Researcher: The target is a bacterial GIY-YIG domain-containing protein: MKQFYYIYVLRSLKDEKNYTGYTKNLKLRFEQHTNGEVESTRNRRPLVLIYFEGCLNQQDAMHREKYLKTHYGIMYLKNRLKQWSNEGSNLI

The starting binder is a nanobody: QVQLVESGGGLVQPGRSLRLSCAASGYTVSGGPMAWYRQAPGKQRELVASIDQLEVKYYADSVKGRFTISRDNGKNTVYLQMNSLKPEDTAVYYCNVIGRSYWGQGTQVTVSS

Here is the predicted structure of the unmutated complex.
């Protein structure tokens, strides 16, 4: 099986803002975030995995992560997740 | 139309265990992030535990190590195993899908000596 490289987006239920990251192992990385093992998100838990993309080239994934962190990438993602956001973001 | 029906609550002494069930219809429990919430009288509803599509589990600090969330896809049911119950766990417990408003009636858990 070929190695997928993932770009992922978490939504903080605490501050209602997103976090974007890159990983080779999506489940392990999300577990690390959830367990408080990632400093940048430790105090922002609980976190919900709301989006991810996968591809077969690491440099393409890293470039995509950088893009999704720009103003244009943020607007792209906002439009991409429009229906999810509109379904009532009562993230209790 | 989605329905979530909670059951398994009751009156128990401190230190005892209960297992709550959340039976779903109209929604596949493996298809989204399932969660248990609780609400004590006069307090806001709070997230207790969740399990997402990748089987990643979250627990609030107040219940970590005592509660376990799980899912039985064959029965389309989500569970909350509550061990070492304390009086502060007294609340109405609800299940839901994170980000959705499919609230049911809930199930009362009362922990009292």
């Amino acid at each position: 099986m070929k190695q997928f490289y993932y770009i992922y987006v978490l939504r903080s239920l605490k501050d209602e803002k997103n976090y974007t990251g890159y990983t080779k192992n999506l489940k392990l990385r999300f577990e690390q975030h959830t367990n408080g093992e990632v400093e940048s998100t430790r105090n922002r838990r609980p976190l919900v995995l709301i989006y991810f993309e996968g591809c077969l080239n690491q440099q393409d994934a890293m470039h995509r992560e950088k893009y999704l962190k720009t103003h244009y990438g943020i607007m792209y993602l906002k439009n991409r997740l429009k229906q999810w956001s509109n379904e009532g973001s009562n993230l209790i | 139309q989605v329905q979530l029906v909670e059951s398994g609550g009751g009156l128990v002494q401190p230190g005892r265990s209960l297992r709550l069930s959340c039976a779903a219809s109209g929604y596949t429990v493996s298809g989204g992030p399932m969660a248990w919430y609780r609400q004590a009288p006069g307090k806001q509803r709070e997230l207790v535990a969740s399990i997402d599509q990748l089987e990643v589990k979250y627990y609030a600090d107040s219940v970590k190590g005592r509660f376990t969330i799980s899912r039985d896809n064959g029965k389309n049911t989500v569970y909350l195993q509550m061990n070492s119950l304390k009086p502060e766990d007294t609340a109405v417990y609800y299940c839901n899908v994170i980000g959705r408003s499919y609230w049911g009636q809930g199930t009362q858990v009362t922990v009292s000596s």

How does it sit, numbering each chain sequentially rather than by an antibody scheme?

Modeller: Every structure and binding effect here is a prediction, not an experimental finding. In the binder's CDR2 loop, Asp52, Leu54, Val56 and Tyr58 line a target helix bearing Leu26, Lys27, Phe30, Glu31 and Thr34. In CDR3, Ile98 meets target Val48, and Arg100 pairs with target Glu87. Framework Tyr37 and Leu47 touch target Ile92 and Pro46 respectively, while Lys64 lies near the target's similarly charged Arg45. This is our first template, the design each mutant is built on and compared with.

Researcher: Arg100 has that salt bridge, and Ser101 grazes target Asn90. Is binding impaired by R100S+S101K?

Modeller: Yes, predicted binding is impaired, so the template stays. Lys101 meets target Asn90 and forms a backbone hydrogen bond with target Glu87, apparently too little to replace the salt bridge.

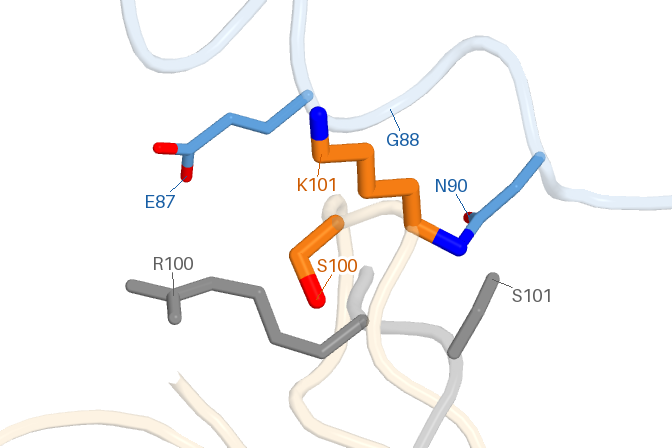
R100S+S101K beside target Glu87, Gly88 and Asn90, with old side chains gray, new ones orange and target residues blue. Dashes in these pictures mark polar contacts in a single prediction; only those that persist from model to model count as bonds in the text.

Researcher: Does R100S alone, replacing the partner of target Glu87, make a better or worse binder?

Modeller: A worse one, as modelled. Serine only brushes the target, so the lost charge pairing probably explains it.

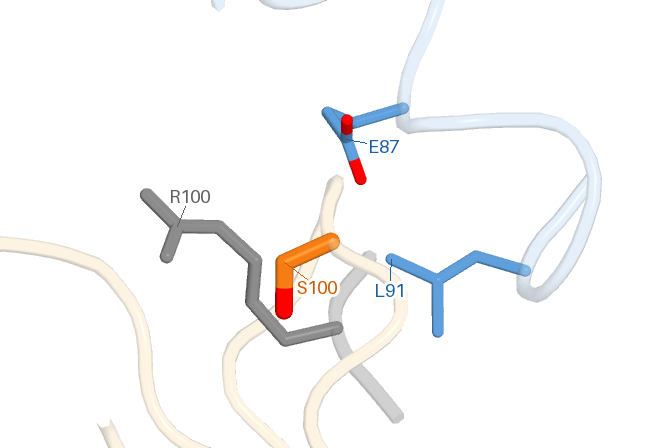
R100S near target Glu87 and Leu91.

Researcher: Val56 rests against target Phe30, Glu31 and Thr34, and Lys57 grazes that threonine. Does V56T+K57R sacrifice binding strength?

Modeller: Yes, the predicted loss is large, with no reliable placement of the binder. Threonine's hydroxyl may suit that snug site poorly, though either mutation could be responsible.

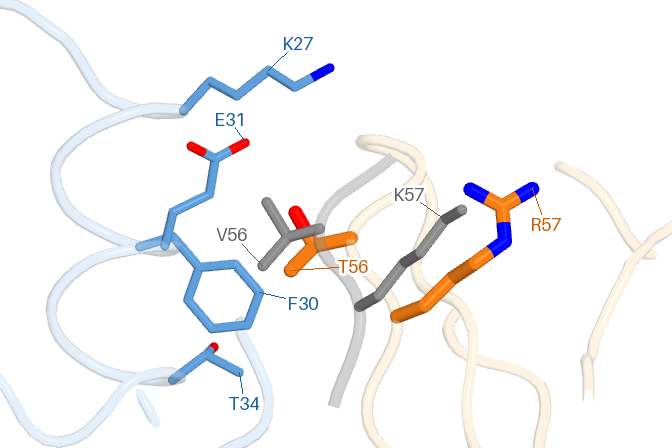
V56T+K57R with target Lys27, Phe30, Glu31 and Thr34.

Researcher: At those same helix contacts, is binding impaired by V56D+K57F?

Modeller: Yes, severely in the prediction, and the binding arrangement is uncertain. Aspartate could be unwelcome between the target's nonpolar Phe30 and acidic Glu31.

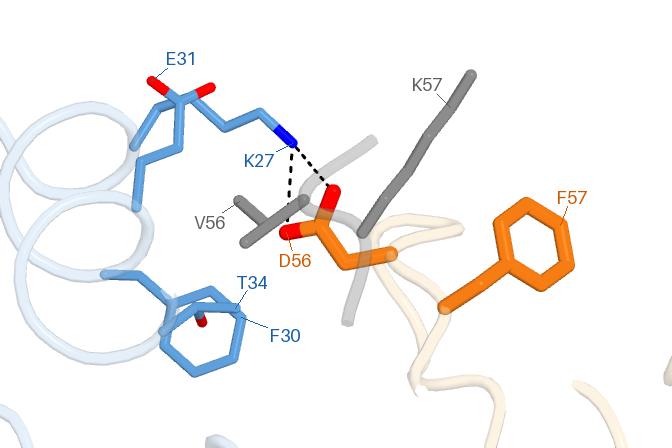
V56D+K57F with target Lys27, Phe30, Glu31 and Thr34.

Researcher: Gly99 skims target Glu87, Gly88 and Leu91, next to Arg100's salt bridge. Is G99L+R100S better or worse?

Modeller: It is predicted to bind better and becomes the template. Leu99 nestles against target Arg11, Leu13, Val48 and Trp84, the binder shifts, and its Pro33 reaches target Val48. Ser100 only grazes target Gly88. Since R100S alone hurts, the gain points to leucine, probably through burying a largely hydrophobic patch.

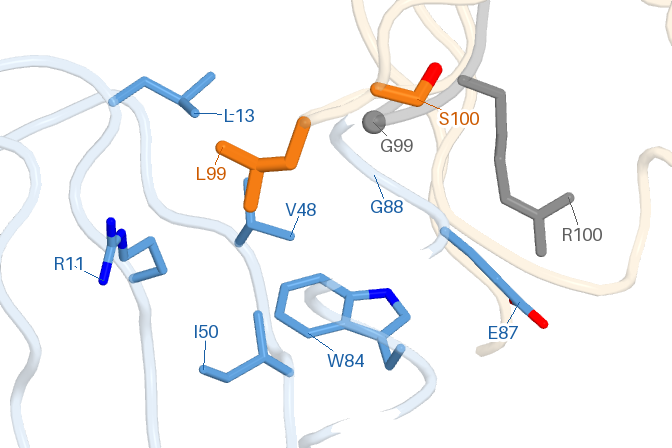
G99L+R100S among target Arg11, Leu13, Val48, Trp84 and Glu87.

Researcher: Val56 now also touches target Lys27, and Tyr58 spans target Thr34 and Pro46. Does V56H+Y58Q sacrifice strength?

Modeller: Yes, computed strength falls sharply, and no dependable complex emerges. Histidine may fit valine's site badly, while glutamine gives up an aromatic face.

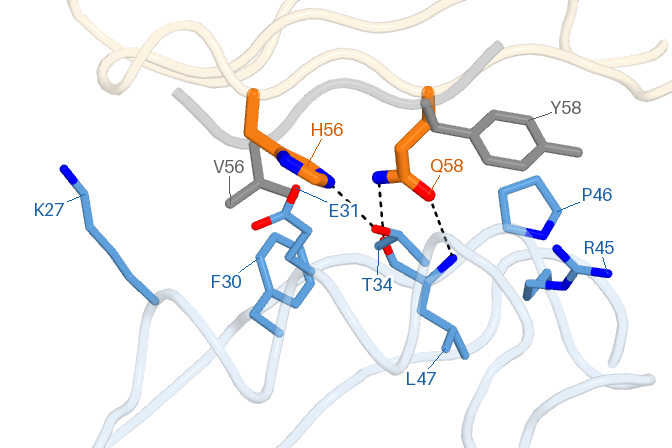
V56H+Y58Q near target Phe30, Glu31, Thr34 and Pro46.

Researcher: Lys57 hardly reaches target Thr34. Is binding impaired by K57I?

Modeller: Not at all; predicted binding is enhanced, and Ile57 joins the template. Its contact is just as marginal, so the contacts don't explain the gain.

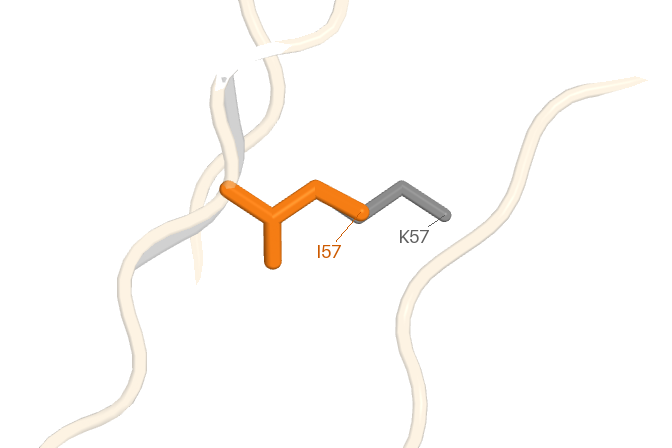
K57I, with no target residue close enough to draw.

Researcher: Leu54 lies against target Leu26 and Leu49, with a backbone hydrogen bond to target Lys27. Ile57 brushes target Thr34. Is L54F+I57K better or worse?

Modeller: Far worse, by prediction. Phe54 touches all three of leucine's partners, but the hydrogen bond is gone. Lys57 still grazes target Thr34 and undoes the previous gain, so both mutations may contribute.

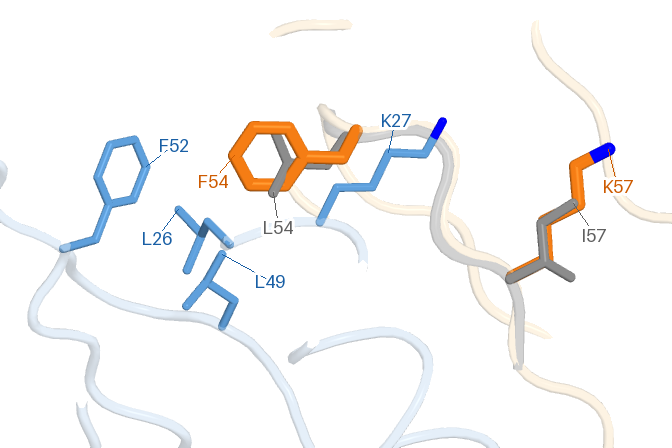
L54F+I57K with target Leu26, Lys27, Leu49 and Phe52.

Researcher: Val56 sits on the target helix, and Tyr58 bridges target Thr34 and Pro46. Does V56M+Y58W sacrifice strength?

Modeller: Yes, a large loss is expected, and the binder finds no convincing position. Both replacements are bigger, which suggests crowding.

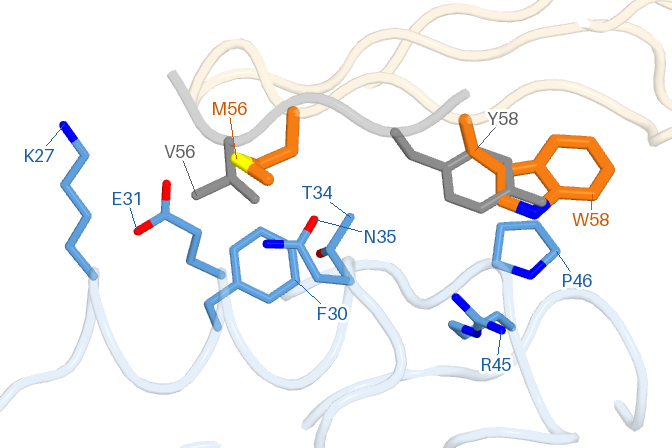
V56M+Y58W near target Phe30, Glu31, Thr34 and Pro46.

Researcher: Leu54 contacts target Leu26 and Leu49, while Ile98 contacts target Leu13 and Val48. Is binding impaired by L54V+I98W?

Modeller: Yes, modelled binding is greatly impaired, leaving no trustworthy contacts to read. Valine may be too short, or tryptophan too bulky.

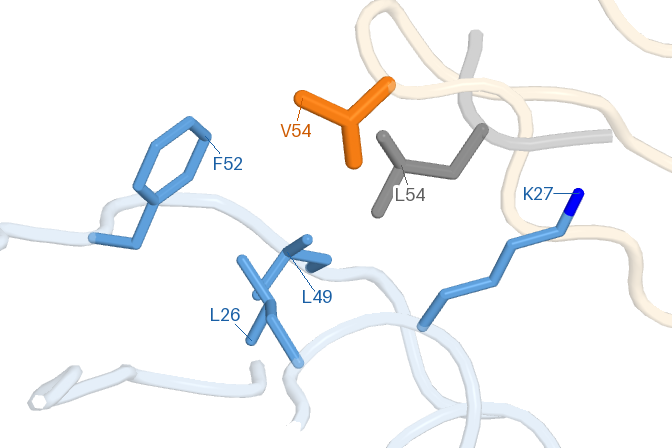
L54V with target Leu26, Lys27, Leu49 and Phe52.

Researcher: Pro33 touches target Val48, and Leu99 covers the patch around target Trp84. Is P33K+L99A better or worse?

Modeller: A much worse binder is predicted, with no clear docking. Alanine probably leaves the patch uncovered, and lysine may bring charge against a nonpolar surface.

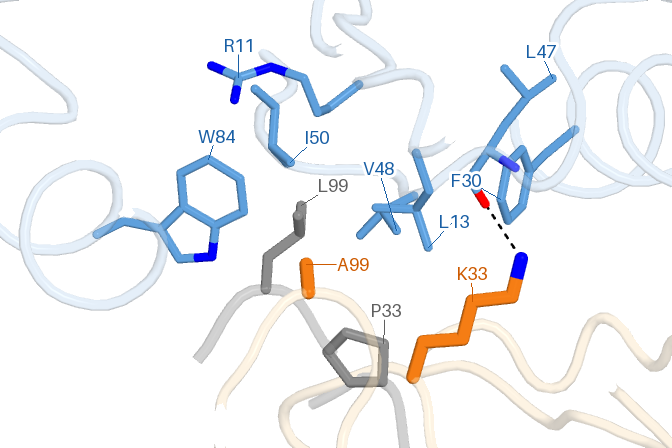
P33K+L99A among target Arg11, Leu13, Val48 and Trp84.

Researcher: Thr28 has no lasting target contact, whereas Pro33 meets target Val48. Does T28P+P33A sacrifice strength?

Modeller: No, predicted strength is roughly preserved, and the template stays. Neither new residue holds a contact, and Lys64 approaches target Arg45. Pro33's contact therefore seems dispensable.

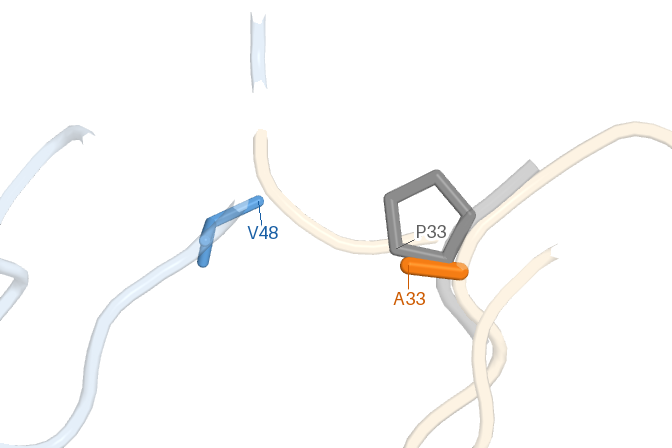
P33A beside target Val48.

Researcher: Glu55 and Ile57 lightly touch target Lys27 and Thr34 respectively. Is binding impaired by E55D+I57E?

Modeller: Yes, it is computed to weaken. Both contacts stay faint, while Val56 gains target Lys27 and Lys64 nears target Arg45. That repulsion or the loss of Ile57 might matter, but the contacts don't settle it.

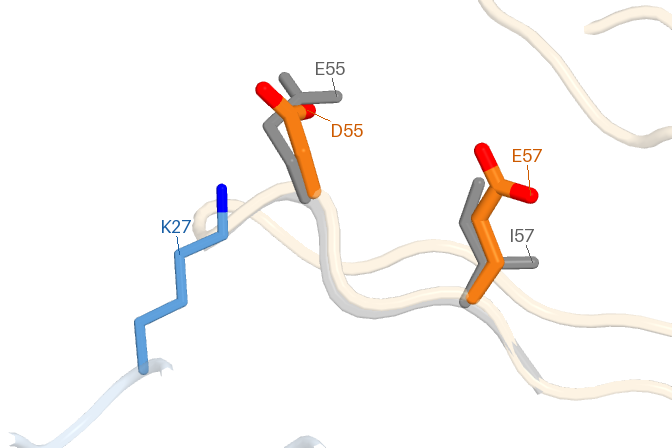
E55D+I57E with target Lys27.

Researcher: Glu55 skims target Lys27, and Ile98 leans on target Leu13 and Val48. Is E55G+I98L better or worse?

Modeller: Better, in the prediction, and both enter the template. Gly55 still skims target Lys27, and Leu98 keeps only target Val48. No added contact explains this; glycine's flexibility or leucine's shape might ease the fit.

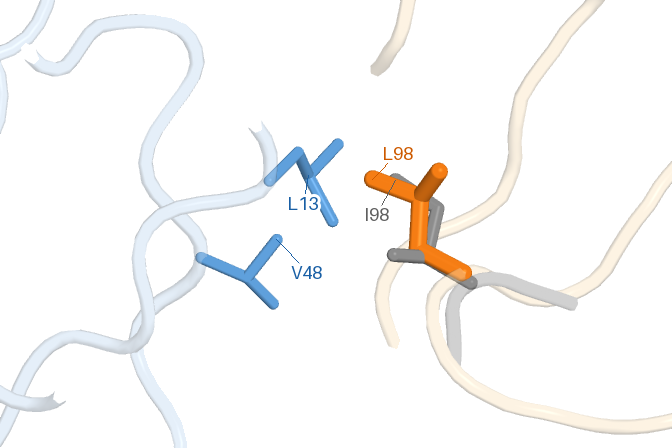
I98L beside target Leu13 and Val48.

Researcher: Gln53 just reaches target Leu49, as Ser101 does target Glu87. Does Q53P+S101K sacrifice strength?

Modeller: No, predicted strength improves, and this mutant becomes the template. Lys101 rests against target Glu87, their backbones hydrogen bonded. Pro53 has no steady contact but might stiffen CDR2. Their contributions can't be separated.

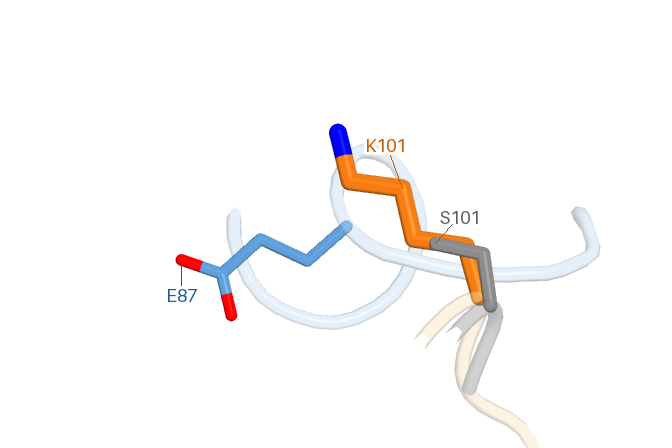
S101K beside target Glu87.

Researcher: Leu98 sits against target Val48, and Ser100 brushes target Glu87 and Gly88. Is binding impaired by L98R+S100T?

Modeller: Yes, heavily, as modelled. Arg98 only skims target Leu13, Pro46 and Val48, and Thr100 holds no contact. Leu54 loses its packing against target Lys27, and Tyr58 against target Pro46. A charge on that nonpolar surface plausibly unsettles the wider interface.

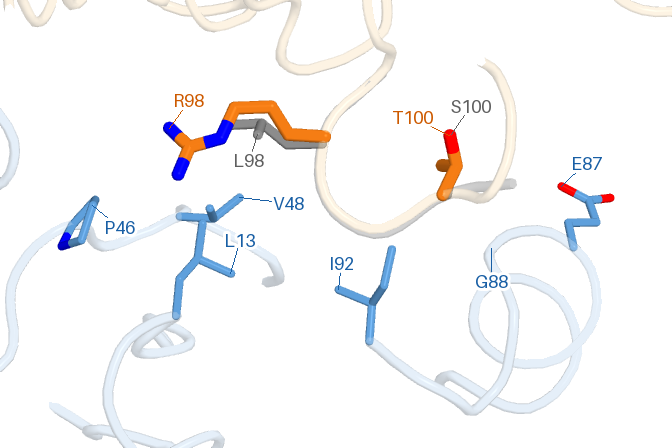
L98R+S100T near target Leu13, Pro46, Val48 and Glu87.

Researcher: Asp52 meets target Phe30, and Tyr58 covers target Thr34 and Pro46. Is D52T+Y58N better or worse?

Modeller: Far worse in predicted binding. Thr52 retains target Phe30, but Asn58 keeps only target Thr34, and Leu54 loses target Leu49. Asparagine seems too short to replace the ring, though D52T may share the cost.

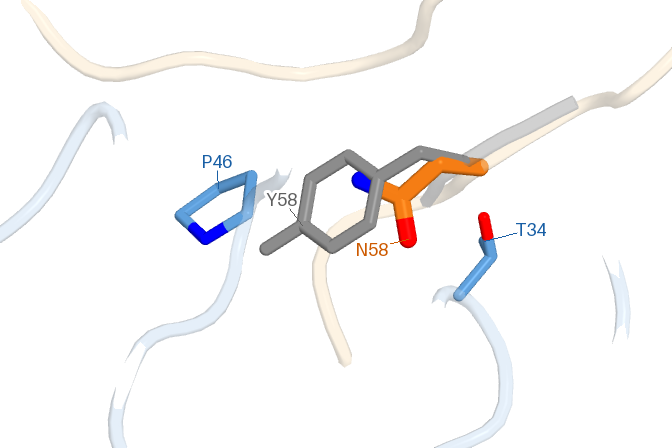
Y58N with target Thr34 and Pro46.

Researcher: Which design comes out best overall?

Modeller: The template carrying Q53P+E55G+K57I+I98L+G99L+R100S+S101K, predicted to bind far better than the start, with a confidently modelled interface: QVQLVESGGGLVQPGRSLRLSCAASGYTVSGGPMAWYRQAPGKQRELVASIDPLGVIYYADSVKGRFTISRDNGKNTVYLQMNSLKPEDTAVYYCNVLLSKYWGQGTQVTVSS

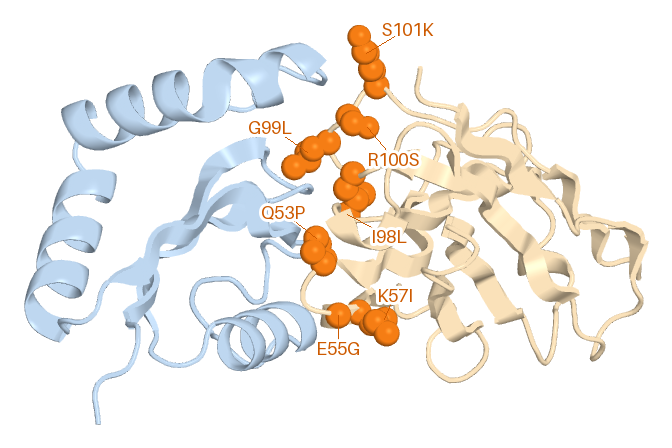
The whole final complex, with the target pale blue, the binder pale orange and side chains that differ from the start as orange spheres.

Researcher: What does this target want from a binder?

Modeller: The predictions favor well-fitted nonpolar side chains in two areas. In CDR3, Leu99 covers target Arg11, Leu13, Val48, Trp84 and Leu91, with aliphatic Leu98 alongside and Lys101 bonding through its backbone to target Glu87. In CDR2, Leu54 and compact Val56 fit the target helix, while aromatic Tyr58 extends to target Pro46. Isoleucine is preferred to lysine at binder position 57, despite little contact.

They disfavor giving up the binder's Arg100 salt bridge without compensation. Mutants also fare badly with polar or larger residues at 56, replacements for Leu54 or Tyr58, charge or bulk at 98, or alanine at 99, although those warnings all rest on paired mutations.